Mutating a nanobody against a bacterial ryanodine receptor protein

The starting design was a nanobody that lay along a loop and the neighboring helices of the ryanodine receptor Ryr from Eubacteriales, holding on mainly through CDR2 and CDR3. All structures and binding effects here were computed, not measured, and may be mistaken.

Target sequence, possibly a single domain: MKYIPRPLDTSTVLLDEELQNSLETVSQNIHEVWSQKRIETGWRYGAVYDGDKKLHPCLAPYDSLSEEEKDLDRATVIQTVKTLLKMGYQIKKEDLK

Starting nanobody: QVQLAESGGGLVQAGGSLRLSCAASGRTSSLKAMGWFRQAPGKERDFVAGIGWSGGSTYYADSVKGRFTITRDNYKNTLYLQMDSLKPEDTAVYYCKGHKNYLILSPTGAVWGQGTLVTVSS

Predicted starting complex, target first:
Amino acid sequence: MKYIPRPLDTSTVLLDEELQNSLETVSQNIHEVWSQKRIETGWRYGAVYDGDKKLHPCLAPYDSLSEEEKDLDRATVIQTVKTLLKMGYQIKKEDLK
Amino acid sequence: QVQLAESGGGLVQAGGSLRLSCAASGRTSSLKAMGWFRQAPGKERDFVAGIGWSGGSTYYADSVKGRFTITRDNYKNTLYLQMDSLKPEDTAVYYCKGHKNYLILSPTGAVWGQGTLVTVSS
Repeated sequence: MKYIPRPLDTSTVLLDEELQNSLETVSQNIHEVWSQKRIETGWRYGAVYDGDKKLHPCLAPYDSLSEEEKDLDRATVIQTVKTLLKMGYQIKKEDLK
Repeated sequence: QVQLAESGGGLVQAGGSLRLSCAASGRTSSLKAMGWFRQAPGKERDFVAGIGWSGGSTYYADSVKGRFTITRDNYKNTLYLQMDSLKPEDTAVYYCKGHKNYLILSPTGAVWGQGTLVTVSS
């Protein structure tokens, strides 16, 4: 069985610099949520993936992940934001006094 | 309201270079994206390149990728298009577009400049 993903084309959704820079923080937070849920279900760090022993090499701090591993989180987050904007939603950062 | 003014067009031989400028004035804080479009005689206005406000993400049409570079000068509120390795098919009136949302191709929320002519001779 050959699965070919075809995500929505969002290449013409152009993020301003402030929003784009904020998405690194969002990606780190998403990794923390994923890690917390894995740990709650009995997973632990292991250098090599092992589903039977519940070992995962990415159960580590975000800053210790390879760029390739971080790029998976970034791609998901960026696509989520761009998809919402393409659907006509807006994102506005309010001043926090 | 936002006003856009293009400059830098002219006649250039194939293989040459030009840099277009687009000065933005007025309520520019409402802009989320900017871009360049071009219109050859008898054709529809085509997307060339876009950039997020203040130098965010960029996107280029396939026909100009690797030859054209879009940039911003945040202090001057000026958008640039560096055009290298120009070809006769790049001949067009080039328009600057400012956009109040992130959707550079959307017809709504757009502000346009008056255009600047680029002619590339063989």

Numbering is sequential along each chain, not by an antibody scheme. Binder S57 and Y102 formed backbone hydrogen bonds with target L15 and L14, respectively, while binder A33, Y59 and L103 to L105 covered target S11 to L14. All mutations were in the binder.

The first mutant combined I51S, S54G, Y59S and Y102L. I51 and S54 grazed the target, Y59 rested on target S11 and T12, and Y102 lay against target L14, L15, L19 and L85. Predicted affinity was essentially unchanged, and the start remained the running best. L102 kept the backbone bond but lost target L19 and L85. New contacts may have compensated, including a hydrogen bond from S59 to target S11 and a salt bridge from binder K32 to target D16.

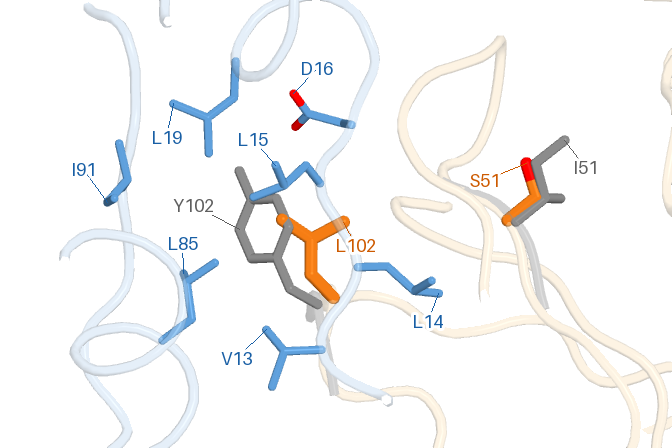
Y102L and I51S near target L14, L19 and L85, with old side chains gray, new ones orange and target residues blue. These views use one predicted model apiece and draw its polar contacts as dashes; the text counts only contacts that most of the models share.

Next came G52D, W53Y, G55L and L105Y. The three CDR2 residues had skimmed target L14 to E17, and L105 had touched target T12. This mutant underperformed in silico and could not be placed reliably. Side chains replacing the glycines may have crowded or strained CDR2.

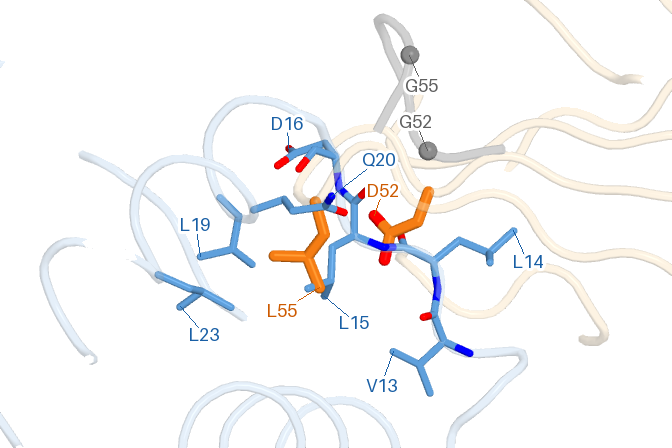
G55L and G52D beside target L14, L15 and D16.

G50Q, G52F, G55D and Y102A replaced three glycines bordering the target loop and the ring lying against the target's leucines. Predicted affinity decreased, and no clear binding mode emerged. Lost hydrophobic contact and a less flexible CDR2 were both plausible causes.

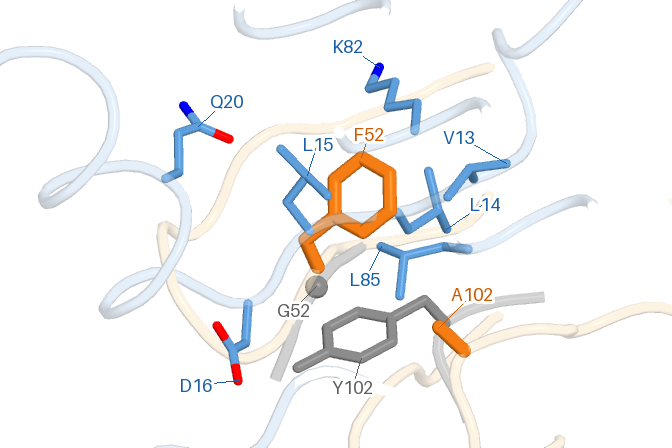
Y102A and G52F with target L14, L15 and L85.

K32Y, S57D, Y102F and P107A altered both backbone-bonded residues, along with K32, marginally touching target L14 and D16, and P107, which had no lasting contact. The set was computed to be unfavorable. Without a dependable structure, no single mutation could be blamed.

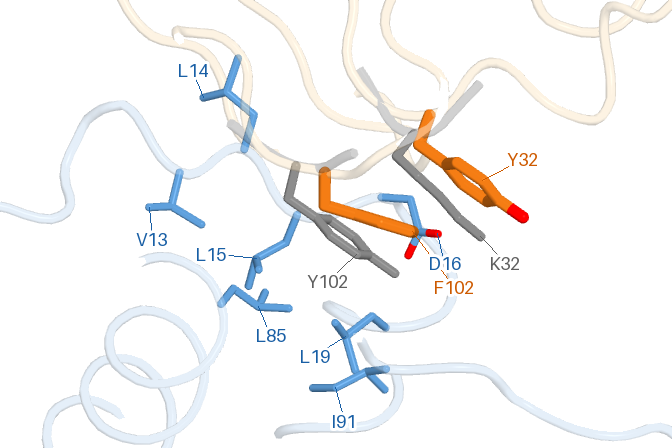
Y102F and K32Y near target L14, D16 and L85.

I51D was then paired with S57D. I51 had brushed target L14, and S57 had hydrogen-bonded to target L15 and Q20. Predicted affinity increased greatly, making this the running best. D57 kept hydrogen bonds to both and added a salt bridge to target K82, while binder I104 gained a backbone bond with target T12. Charge pairing probably helped, although D51 may have contributed, and S57D had not rescued the previous mutant.

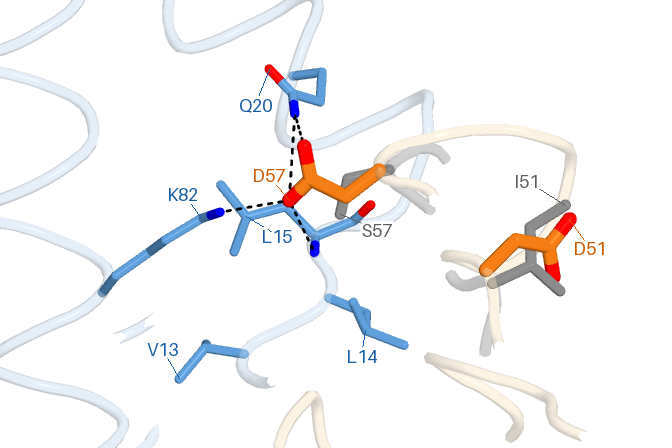
S57D and I51D with target L15, Q20 and K82.

On that background, G52Y, G55Y, G56S and Y102F changed three glycines lightly touching target L14 to E17 and Q20, plus the tyrosine on the leucine patch. The mutant strongly underperformed in silico, with its position unresolved. CDR2 may have lacked room for two more rings.

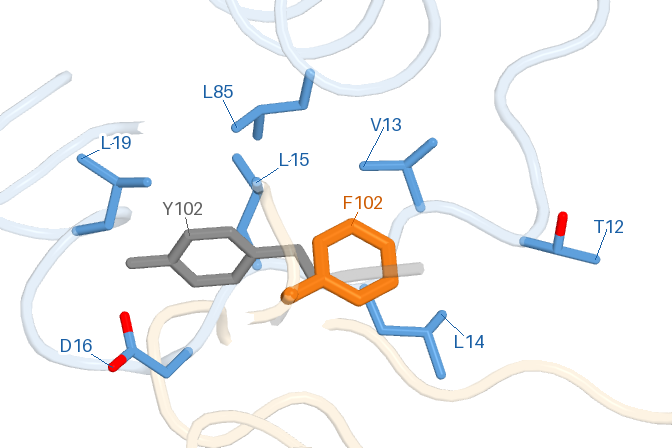
Y102F among target L14, L15, L19 and L85.

K32R and Y59H exchanged a lysine near target D16 and the ring covering target S11 and T12. The pair was computed to be highly unfavorable. No trustworthy complex was obtained, so contacts could not explain the loss.

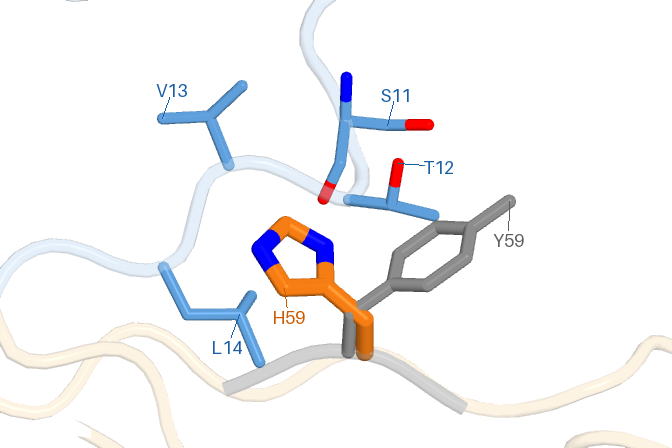
Y59H beside target S11 and T12.

D57Y, Y102L, L103Q and L105I involved the residues meeting target K82, the leucine patch, V13 and L85, and T12, respectively. Predicted affinity decreased sharply, and the placement became uncertain. Tyrosine cannot supply the aspartate's negative charge, which was one likely cost.

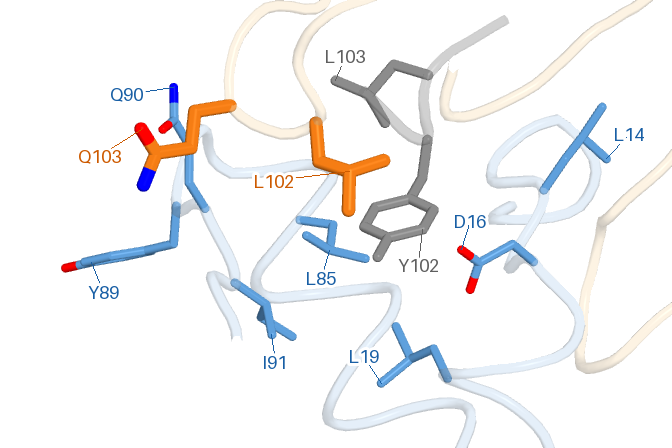
Y102L and L103Q near target L14, L19 and L85.

H99S, N101S, Y102F and L103Y all fell in CDR3. H99 and N101 had no persistent contacts, Y102 covered the leucine patch, and L103 met target V13 and L85. This mutant outperformed in silico and became the running best. F102 retained the tyrosine's contacts, and Y103 reached target T12, V13 and K86, although binder W53 lost a backbone bond to target E17. The broader side chain at 103 may have helped, but its effect was not isolated.

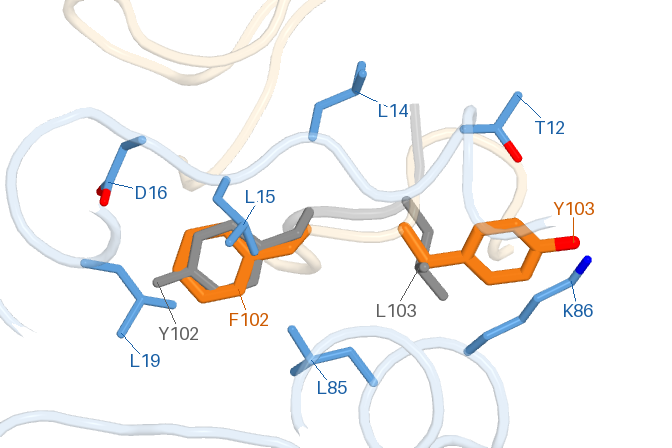
Y102F and L103Y with target T12, L85 and K86.

S54T and Y59H accompanied two reversions, S101N and F102Y. S54 had grazed target E17, Y59 had covered target S11 and T12, S101 had no regular partner, and F102 had faced the leucines. The combination was computed to be favorable, and all four were carried forward. H59 hydrogen-bonded to target S11, N101 just reached target Q90, T54 made no stable contact, and Y102 stayed on the patch. The new bond was a possible reason, though Y59H had fared poorly alongside K32R.

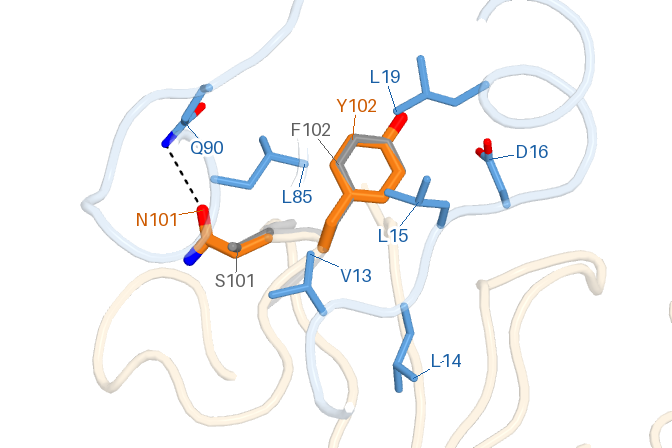
F102Y and S101N near target L14, L85 and Q90.

G55T and Y102G changed a glycine skirting target L15 to E17 and the ring on the leucine patch. A large decrease in predicted affinity followed, with no well-defined complex. Glycine at 102 would leave the leucines uncovered and might loosen the backbone that paired with target L14.

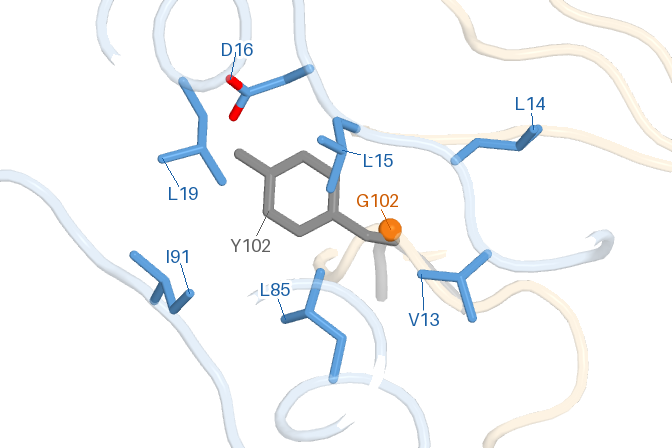
Y102G against target L14, L15, L19 and L85.

D57N and H59Y replaced the aspartate bonded to target L15, Q20 and K82 and the histidine bonded to target S11. The mutant underperformed the running best in silico. Y59 still bonded to target S11, but N57 lost target Q20 and made only a hydrogen bond to target K82. Because asparagine is similar in shape but neutral, this suggested that the charge mattered.

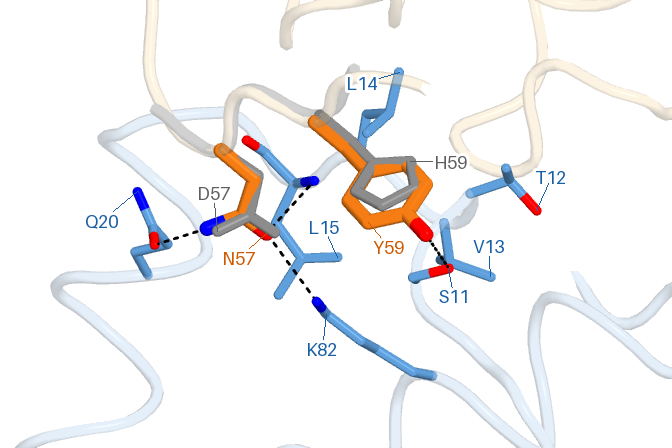
D57N and H59Y with target S11, Q20 and K82.

T54S and Y103F trimmed a methyl from a residue without lasting contacts and a hydroxyl from the ring against target T12, V13 and K86. Predicted affinity decreased steeply, and no reliable arrangement was found. The hydroxyl may have suited those partly polar surroundings, but the earlier contacts did not explain so large a loss.

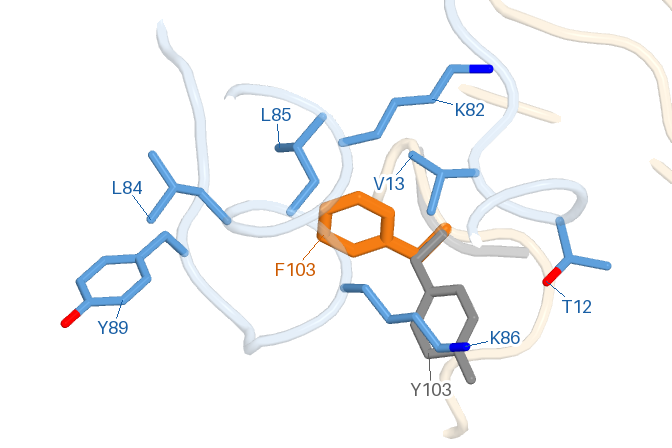
Y103F near target T12, V13 and K86.

Y102F and Y103N changed the adjacent rings on the leucine patch and on target T12, V13 and K86. The pair was computed to be very unfavorable, leaving the interface unresolved. Since F102 had been tolerated before, losing the ring at 103 seemed the likelier cause.

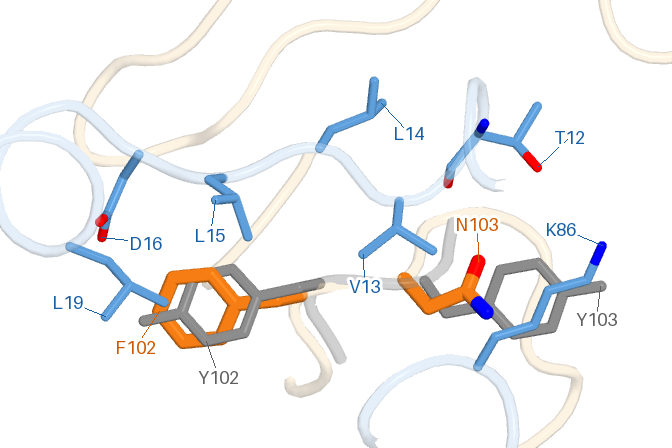
Y102F and Y103N beside target V13, L14 and K86.

D51I, H59Y, Y102F and Y103D altered the same two rings, the histidine on target S11, and the aspartate grazing target L14. This mutant underperformed by a wide margin in silico and had no settled position. A possible charge pair between D103 and target K86 apparently did not offset the losses.

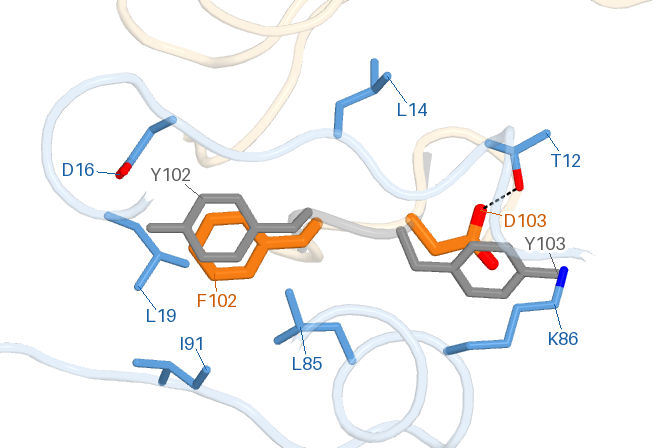
Y102F and Y103D with target T12, L85 and K86.

D57L and I104V replaced the partner of target K82 and the isoleucine lying on target T12 and L14. Predicted affinity decreased greatly. The new contacts were uncertain, but leucine cannot make the aspartate's polar side-chain bonds, which probably contributed.

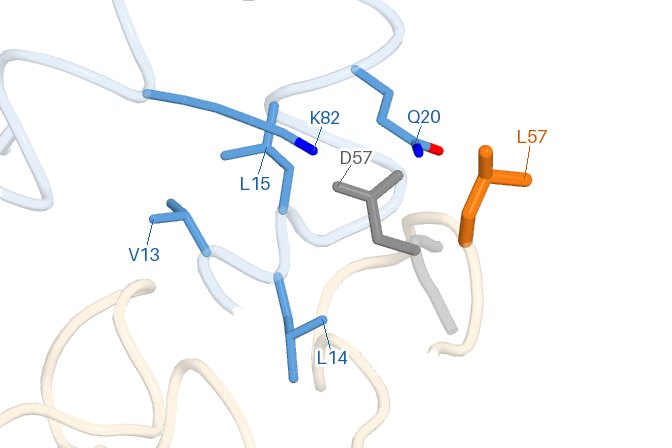
D57L near target L15, Q20 and K82.

G55I and L105I changed the glycine at the edge of target L15 to E17 and the leucine on target T12. Together they were computed to be strongly unfavorable, without a credible placement. A branched side chain at 55 may have distorted the CDR2 turn.

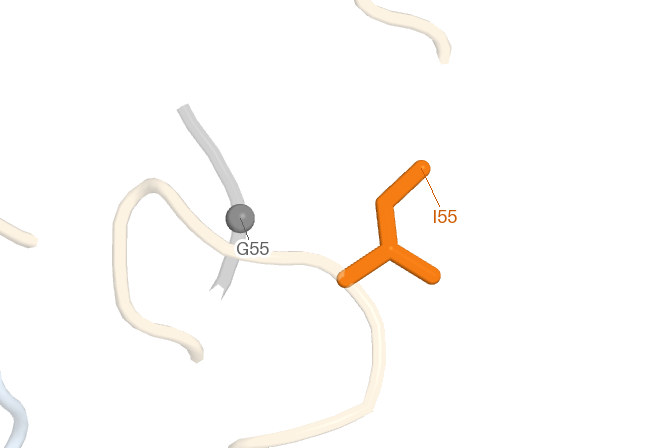
G55I, with no target residue close enough to be drawn.

The best design overall was the tenth mutant, carrying I51D, S54T, S57D, Y59H, H99S and L103Y. It far outperformed the start in silico, and its interface was predicted with confidence.

Final nanobody: QVQLAESGGGLVQAGGSLRLSCAASGRTSSLKAMGWFRQAPGKERDFVAGDGWTGGDTHYADSVKGRFTITRDNYKNTLYLQMDSLKPEDTAVYYCKGSKNYYILSPTGAVWGQGTLVTVSS

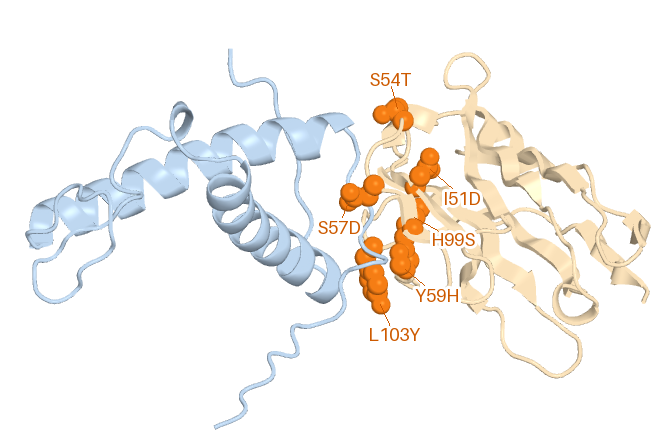
The final complex, with the target pale blue, the binder pale orange and side chains that differ from the start as orange spheres.

The predictions favored a binder whose backbone at 57, 102 and 104 paired with target L15, L14 and T12. They favored aspartate at 57 for target K82 and Q20, an aromatic ring at 102 over target L14, L15, L19 and L85, and tyrosine at 103 against target V13 and K86. Histidine at 59 suited target S11, on weaker evidence, while nonpolar binder residues A33, F47, I104 and L105 covered target T12 and L14.

The predictions disfavored removing the charge at 57, shrinking 102 to alanine or glycine, replacing Y103, or adding side chains at binder G52 and G55. Because every mutant carried several mutations, each of these preferences remained an inference.